# Tuning a minibinder against PHD finger protein ALFIN-LIKE

The target is the plant PHD finger protein ALFIN-LIKE.

Target sequence: MASSSPRTVEEIFKDYNARHSALVRALTYDVDDFYSQCDPDKENLCLYGHPNEAWEVALPAEEVPPELPEPALGINFARDGMNRKDWLSLVAVHSDCWLLSVAFYFGARLNRNERYTILASVFSPCEL

Starting binder sequence: NEVKEVRNAFRNLEGEWADLVPDDLLKLLIKFAKELLKKVKDAPKKSKEAAEKVIKKKLKKVIELFGLGEGFPAEALAEIIVKEMR

Backbone model:
């Protein structure tokens, strides 16, 4: 029993939290695995957080335009040209921006007040 | 007050466009920028500049989604927010 696409503010926030949890795990508990997968010699790689709380390093979607907003492309290209802590911080910025994009993508059919509620929910009070 | 500081700086650049931005929206956009800039506050200049670029781009898209009026200078507002919160 899985929702295929969130439609309400509550469903969108739950989707956001699941993807956020995945990305936090990639950048903390699983960081060595994540780091090793971001091989600078491969093509554009992206970090995805999925609604089942799994993270994934993968090529961007083949669809044009992609069904979901794309995360930052080619995060792997900078990996070895930066201090590891600095690179991970930049990836975290990219990931937070991507999560917001996905939340607003699902919220495109909602009214302005509901969109305000999404924005307030994802930033209040101790968001990562 | 950061909301007033950003609004005044934006008004100086874009005039009456600044009056179309609700306080609640501006407060949330400022919070977003501050939290992300905080993640890179101790990073080298190049890393900070890269983060600022991505934050500005995302702020611009969020502002456009709220539909504050045709021709609203979303990029200018995004730039002011990042500059003032730097």
């Amino acid at each position: 029993m899985a929702s295929s696409s969130p439609r309400t503010v509550e469903e969108i926030f739950k989707d956001y939290n699941a993807r956020h949890s995945a990305l936090v795990r990639a950048l903390t508990y699983d960081v060595d695995d994540f780091y090793s997968q971001c091989d600078p010699d491969k093509e554009n790689l992206c970090l995805y957080g999925h609604p089942n709380e799994a993270w994934e390093v993968a090529l961007p979607a083949e669809e044009v335009p992609p069904e979901l907003p794309e995360p930052a492309l080619g995060i792997n290209f900078a990996r070895d040209g930066m201090n590891r802590k600095d690179w991970l911080s930049l990836v975290a910025v990219h990931s937070d921006c991507w999560l917001l994009s996905v939340a607003f993508y699902f919220g495109a059919r909602l009214n302005r007040n509901e969109r305000y509620t999404i924005l307030a929910s994802v930033f209040s009070p101790c968001e990562l | 007050n950061e909301v007033k500081e950003v609004r005044n700086a934006f008004r100086n650049l874009e005039g009456e466009w600044a009056d179309l931005v609700p306080d609640d929206l501006l407060k949330l956009l400022i919070k977003f920028a501050k939290e992300l800039l905080k993640k890179v506050k101790d990073a080298p200049k190049k890393s900070k500049e890269a983060a600022e670029k991505v934050i500005k781009k995302k702020l611009k898209k969020v502002i456009e989604l709220f539909g504050l009026g045709e021709g609203f200078p979303a990029e200018a507002l995004a730039e002011i927010i990042v500059k003032e919160m730097r």

All structures and binding effects described here come from computational prediction, not from laboratory measurement.

## Lys39Gly

Predicted binding is severely impaired in the Lys39Gly mutant. In the starting design, our baseline, binder Lys39 lies against target Ala92 and Val93 and forms a salt bridge with Asp96. With glycine, the binder cannot be placed reliably. Losing the side chain probably removes useful packing and loosens the binder's third helix.

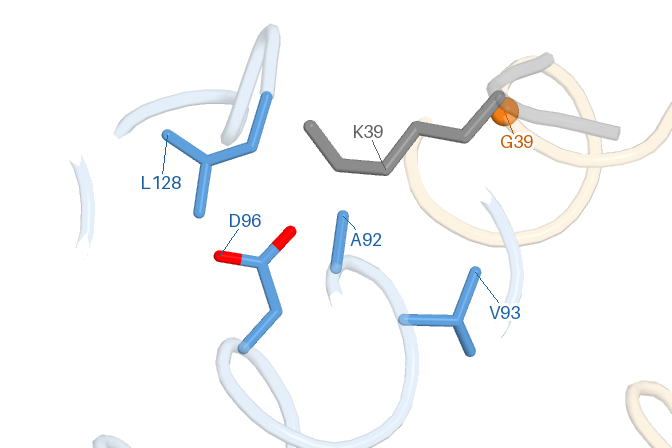
Lys39Gly, with the old side chain in gray, the new residue in orange and target Ala92, Val93, Asp96 and Leu128 in blue. The close-ups each come from a single predicted structure, whose polar contacts are dashed; the description keeps to bonds found in a majority of the models.

## Lys39Tyr and Lys58Tyr

For Lys39Tyr with Lys58Tyr, predicted affinity is about flat, so the baseline stays. Binder Tyr39 still covers target Ala92 and Val93, trades the Asp96 salt bridge for a hydrogen bond and reaches the target's tail. Binder Tyr58 touches target Cys97 and Ser101 but lacks lysine's hydrogen bond to that serine. Gains and losses may cancel.

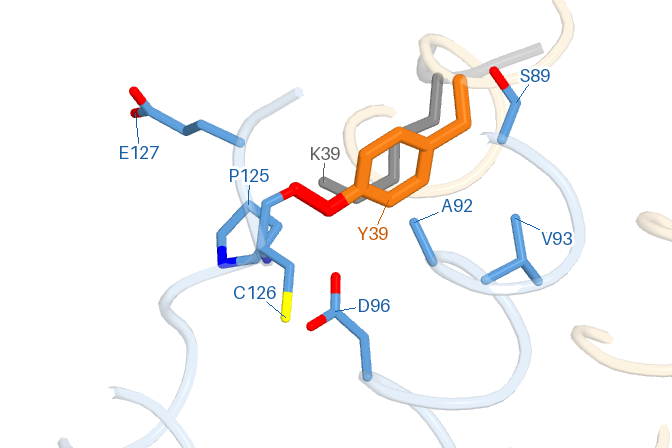
Lys39Tyr among target Ser89, Ala92, Val93, Asp96, Pro125 and Cys126.

## Val40His

Set against the baseline, Val40His is predicted to bind less well. Binder Val40 rests on target Ser89, and the mutant has no dependable docked arrangement. The larger, more polar ring may fit poorly here, though there are no new contacts to confirm it.

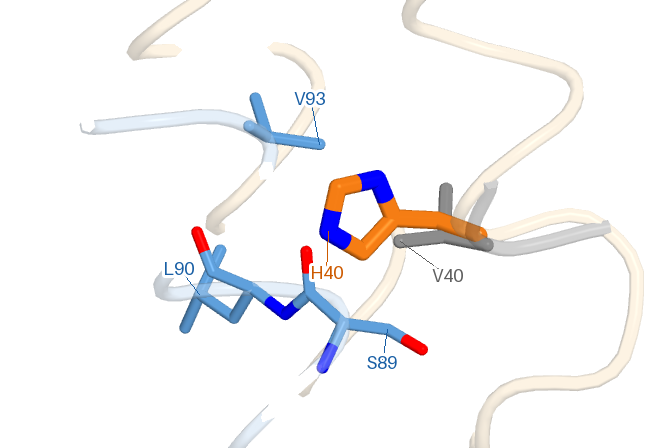
Val40His, overlaid on the baseline's pose, beside target Ser89, Leu90 and Val93.

## Lys31Val and Phe66Gln

Together, Lys31Val and Phe66Gln probably diminish predicted affinity. Binder Lys31 normally hydrogen-bonds to the backbone of target Phe123, while binder Phe66 nestles among target Phe104, Arg112, Arg115, Tyr116 and Leu119. The mutant's placement is uncertain. Glutamine seems a poor substitute for an enclosed aromatic ring, but either mutation could be responsible.

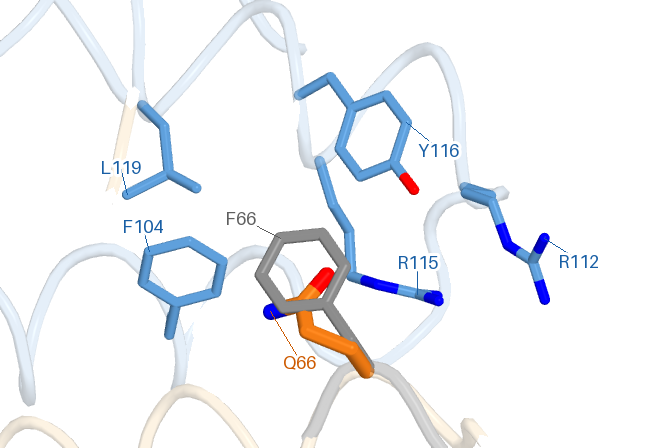
Phe66Gln with target Phe104, Arg112, Arg115, Tyr116 and Leu119.

## Leu28Ser and Leu36Phe

Within the binder, Leu28Ser and Leu36Phe sharply decrease computed affinity. Binder Leu28 ordinarily meets target Leu119 and Ala120, and binder Leu36 meets target Val93 and Asp96. No convincing complex emerges for the mutant. Serine gives up hydrophobic surface and phenylalanine may crowd its neighbors, but their effects cannot be separated.

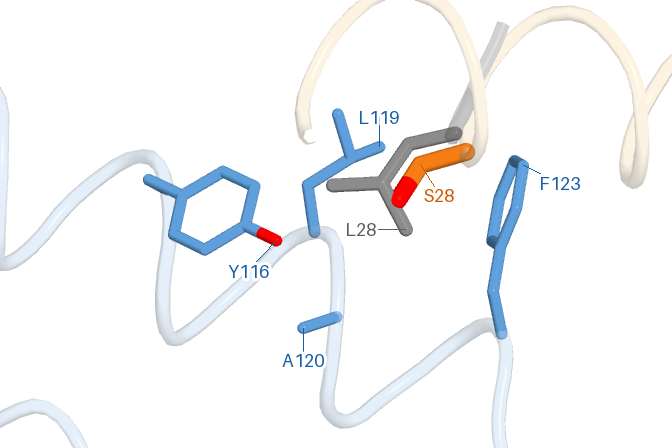
Leu28Ser facing target Tyr116, Leu119, Ala120 and Phe123.

## Leu36Val

Predicted binding is greatly improved by Leu36Val, and this mutant becomes the baseline. Binder Val36 touches target Val93 and Asp96 just as leucine does, so the contacts alone do not explain the gain. One possibility is that a shorter side chain lets the two helices settle together more comfortably.

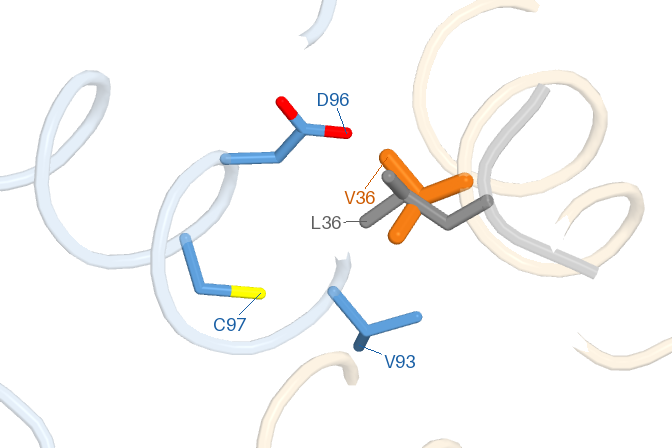
Leu36Val beside target Val93, Asp96 and Cys97.

## Glu35Arg and Lys58Glu

With Glu35Arg and Lys58Glu, predicted affinity is up by a wide margin, and both join the baseline. Binder Glu35 only grazes target Pro125, whereas arginine hydrogen-bonds to target Tyr16 and the Val122 backbone and leans on Phe123.

Binder Glu58 retains lysine's contacts with target Cys97 and Ser101, adding contact with Leu100 and a hydrogen bond to the Ser101 backbone. Binder Lys61 now bonds to that serine too. Either site could supply the gain.

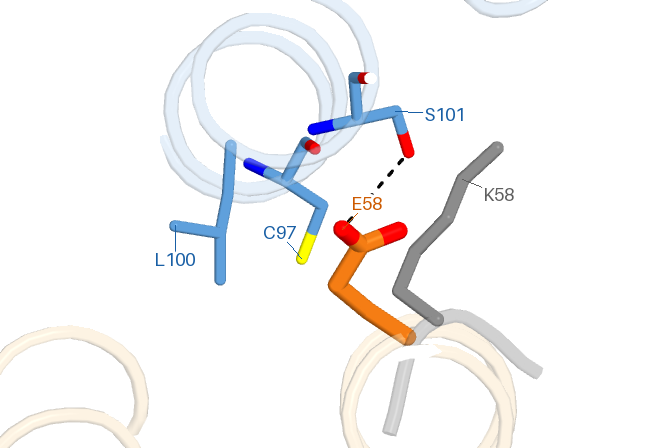
Lys58Glu next to target Cys97, Leu100 and Ser101.

## Pro22Asn and Phe66Trp

Compared with the baseline, the mutant carrying Pro22Asn and Phe66Trp has far inferior predicted binding. Binder Asn22 gains a hydrogen bond to target Tyr116, and Trp66 keeps phenylalanine's neighbors, although binder Ile55 loses target Val93. These contacts hardly explain so large a drop. The bigger ring may shift the binder, or losing proline may loosen its loop.

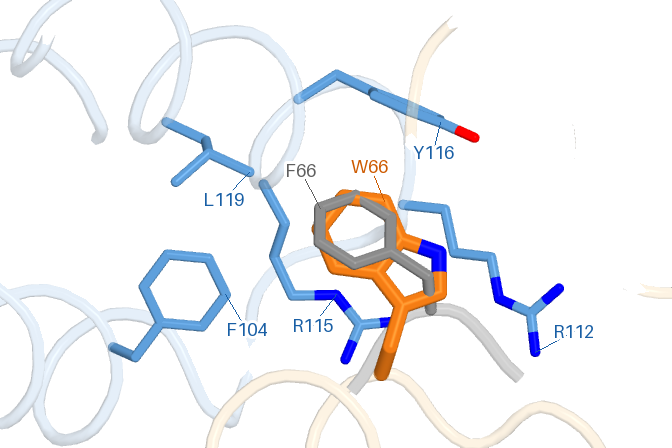
Phe66Trp among target Phe104, Arg112, Arg115, Tyr116 and Leu119.

## Asp24Ser

Asp24Ser seems to leave predicted affinity intact and is not carried forward. Either side chain merely brushes target Tyr116, suggesting that this binder position contributes little. Changes elsewhere, including a salt bridge from binder Arg35 to target Asp96, bring no clear benefit.

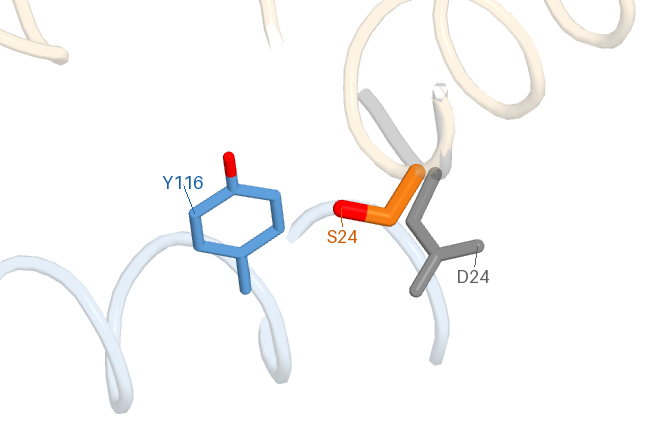
Asp24Ser near target Tyr116.

## Ala51Tyr and Leu65Trp

In the binder's fourth helix, Ala51Tyr and Leu65Trp greatly decrease modelled affinity. Position 51 switches from target Val93 to Leu90, and binder Trp65 extends beyond target Phe104 to Ile118 and Leu119. Meanwhile, binder Phe32, Pro44 and Ala50 lose touch with target Cys97, Asp86 and Leu90, respectively. The added bulk may pry other parts of the interface apart.

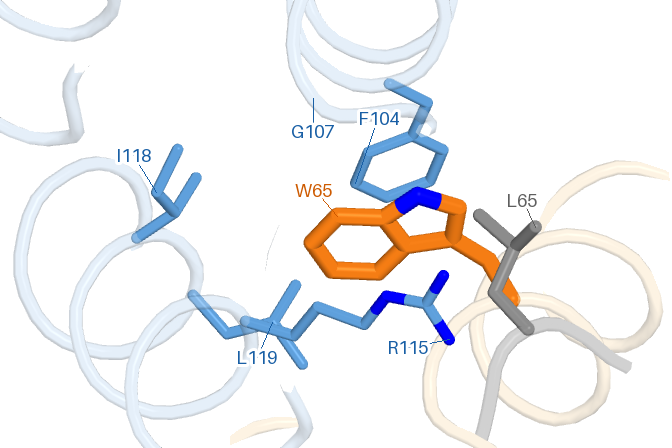
Leu65Trp with target Phe104, Gly107, Arg115, Ile118 and Leu119.

## Lys31Phe and Val54Ile

Binding is predicted to be badly impaired by Lys31Phe with Val54Ile. Binder residue 31 still meets target Phe123, and residue 54 still meets target Val93, His94 and Cys97. However, binder Val40 and Ile55 slip off target Ser89 and Val93, and a backbone hydrogen bond to target Arg112 disappears. Either substitution might disturb how the helices sit.

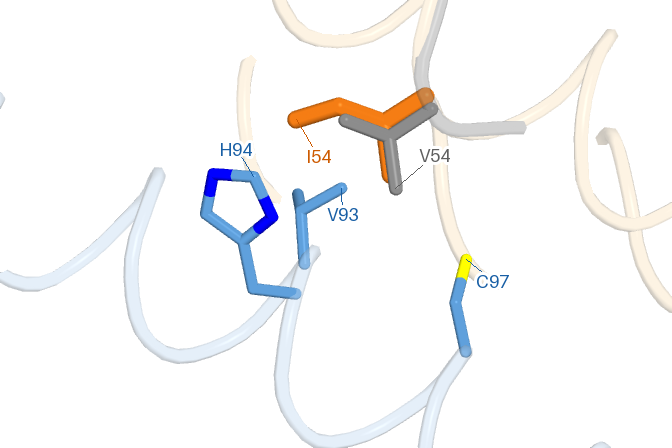
Val54Ile against target Val93, His94 and Cys97.

## Glu58Phe

For Glu58Phe, predicted affinity is down steeply. The ring touches target Cys97 and Leu100 but cannot make glutamate's hydrogen bonds to Ser101, and binder Lys61 loses its bond to that serine as well. This single mutation suggests that the polar network around target Ser101 is worth more than extra hydrophobic surface.

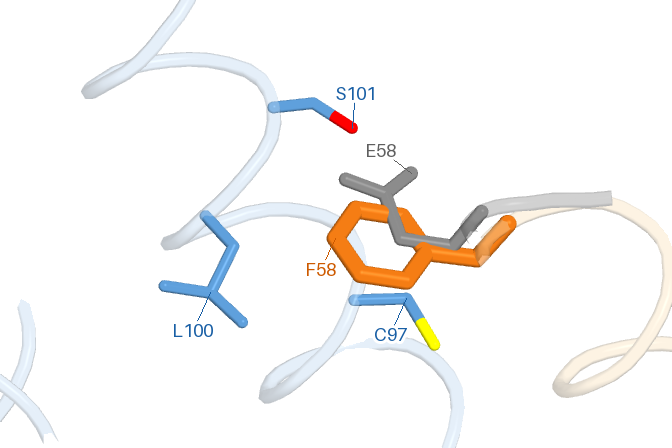
Glu58Phe beside target Cys97, Leu100 and Ser101.

## Val36Asn and Leu65Ser

Set against the baseline, Val36Asn with Leu65Ser shows superior predicted binding, and both are carried forward. Binder Asn36 stays against target Val93 and adds a hydrogen bond to Asp96, which also gains a salt bridge from binder Arg35. Binder Ser65 preserves contact with target Phe104 and a backbone hydrogen bond to Arg115. The new polar contacts are a plausible cause, but neither mutation is tested alone.

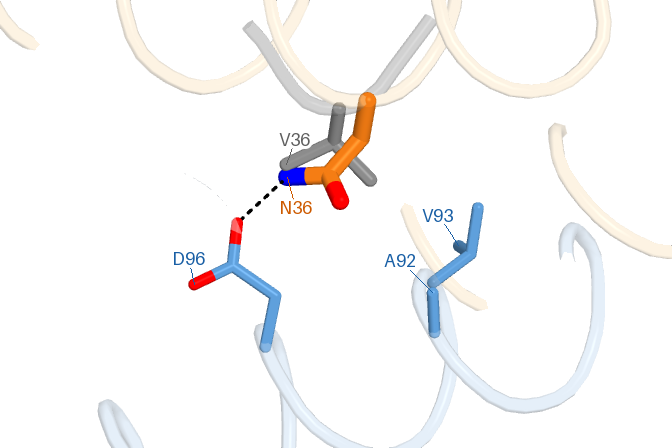
Val36Asn with target Ala92, Val93 and Asp96.

## Lys39Gln and Ser47Arg

Lys39Gln and Ser47Arg appear to leave computed affinity about where it is, so neither is kept. Binder Gln39 gives up the salt bridge to target Asp96 but still covers Ala92 and Val93. Binder Arg47 reaches target Met82 and the Gly81 backbone. Either the salt bridge is dispensable or the arginine compensates.

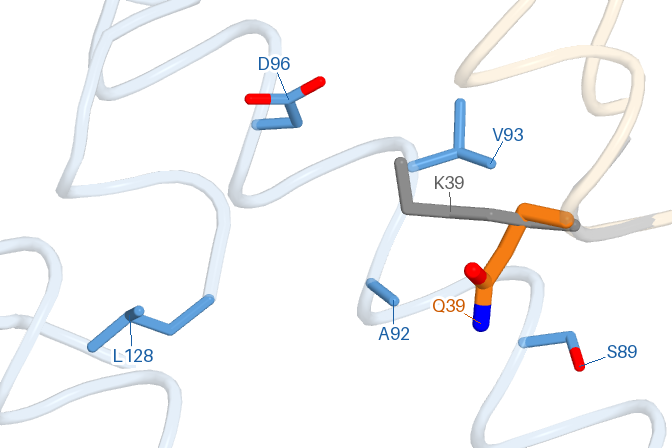
Lys39Gln among target Ser89, Ala92, Val93, Asp96 and Leu128.

## Asn36Leu and Glu58Ala

Within the binder, Asn36Leu and Glu58Ala decrease predicted affinity by a large margin. Leucine cannot hydrogen-bond to target Asp96 as asparagine does, and alanine reaches only target Cys97, abandoning Leu100 and Ser101. Binder Arg35 also loses its links to target Asp96 and Val122. Both mutations may hurt, consistent with earlier results at these positions.

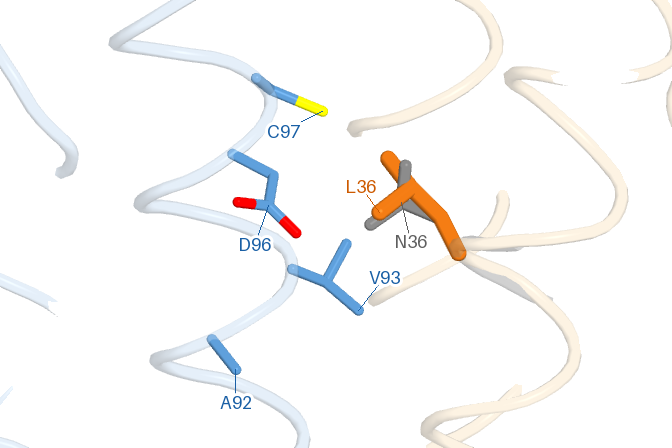
Asn36Leu facing target Ala92, Val93, Asp96 and Cys97.

## Trp17Phe and Leu68Val

Predicted binding is essentially unchanged by Trp17Phe with Leu68Val, and the baseline stands. Binder residue 17 has no consistent target contact in either form, and binder Leu68 only skims target Arg112. The mutant loses that contact and the neighboring backbone hydrogen bond from binder Gly67, apparently at little cost.

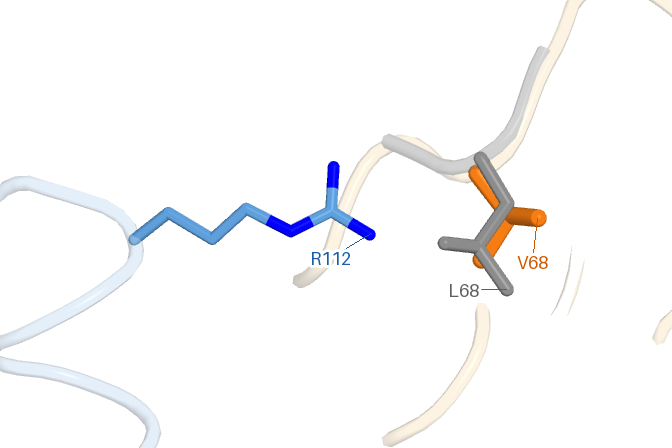
Leu68Val near target Arg112.

## Ser65Met

With Ser65Met, expected affinity stays roughly flat, so serine remains. Methionine adds side-chain contact with target Ala108 and Arg115 while keeping the Phe104 contact and the backbone hydrogen bond to Arg115. Covering more surface here seems to offer little.

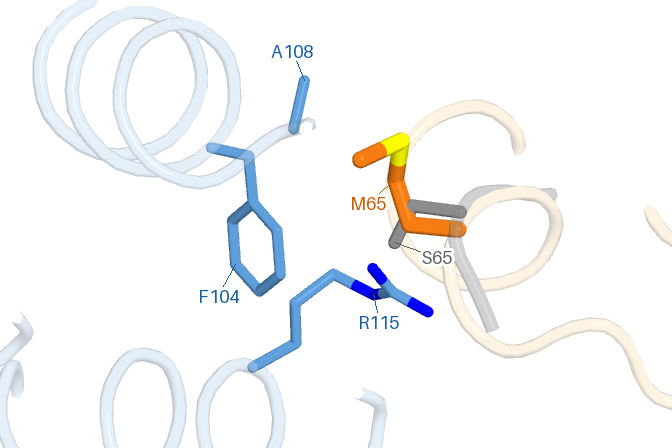
Ser65Met alongside target Phe104, Ala108 and Arg115.

## Asn36Asp

Next to the baseline, Asn36Asp is about indistinguishable in predicted binding and is not adopted. Aspartate still touches target Val93 and Asp96, but replaces the hydrogen bond with a close approach of like charges. That this is tolerated suggests compact size matters more at binder position 36 than the hydrogen bond does.

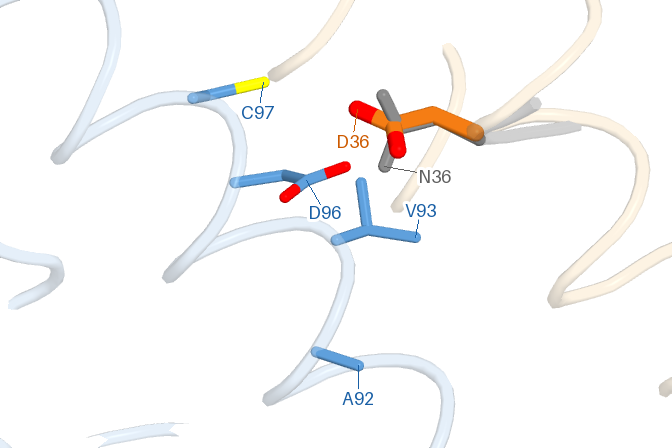
Asn36Asp beside target Ala92, Val93, Asp96 and Cys97.

## Lys39Glu and Ile55Val

Lys39Glu and Ile55Val seem to leave modelled affinity intact, and the baseline holds. Binder Glu39 loses the salt bridge to target Asp96, but adds a hydrogen bond to Ser89 and still lies over Ala92 and Val93. Binder Val55 draws back from target Val93. Position 39 apparently depends more on packing than on charge.

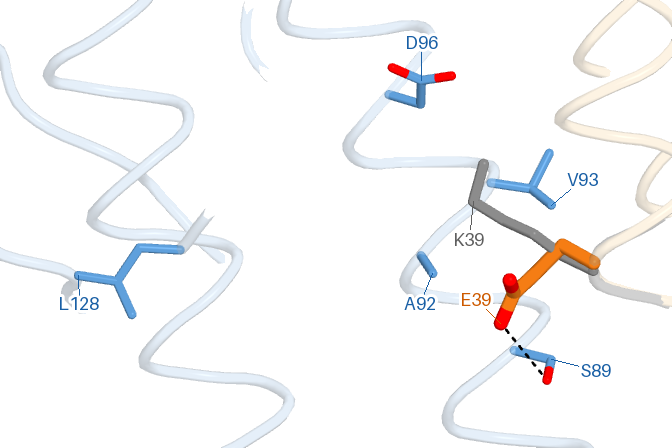
Lys39Glu with target Ser89, Ala92, Val93, Asp96 and Leu128.

## The resulting design: Glu35Arg, Leu36Asn, Lys58Glu and Leu65Ser

The best design overall carries Glu35Arg, Leu36Asn (by way of valine), Lys58Glu and Leu65Ser. It is predicted to bind far better than the start, with a confidently modelled interface.

Final binder sequence: NEVKEVRNAFRNLEGEWADLVPDDLLKLLIKFAKRNLKKVKDAPKKSKEAAEKVIKKELKKVIESFGLGEGFPAEALAEIIVKEMR

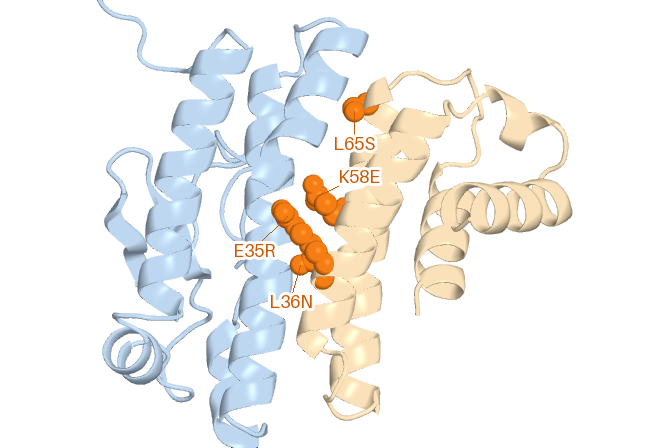
The whole final complex, with the target in pale blue, the binder in pale orange and side chains that differ from the start as orange spheres.

## What this target wants from a binder

The predictions favor two binder helices that combine hydrophobic packing with well-placed polar groups. Binder Leu28, Phe32, Val62 and Phe66 cover the target patch formed by Leu100, Phe104, Tyr116, Leu119 and Phe123, although mutations at 28 and 66 come only in pairs, and 32 and 62 are untested.

The clearest preferences are a compact residue at binder position 36 (valine, asparagine or aspartate) opposite target Val93 and Asp96, and glutamate at 58 to hydrogen-bond with target Ser101. Arginine at binder position 35, reaching target Tyr16 and Asp96, is favored in company with that glutamate. Binder position 39 needs a side chain long enough to cover target Ala92 and Val93, seemingly of any charge, while 65 accepts leucine, serine or methionine.

In the binder, the predictions disfavor glycine at 39, leucine at 36, histidine at 40 and phenylalanine at 58. Paired mutations that add bulk at 51 and 65, at 31 and 54, or at 22 and 66 also fare poorly. A larger side chain can gain local contacts while others are lost farther away, so the predicted fit of the whole interface is the better guide.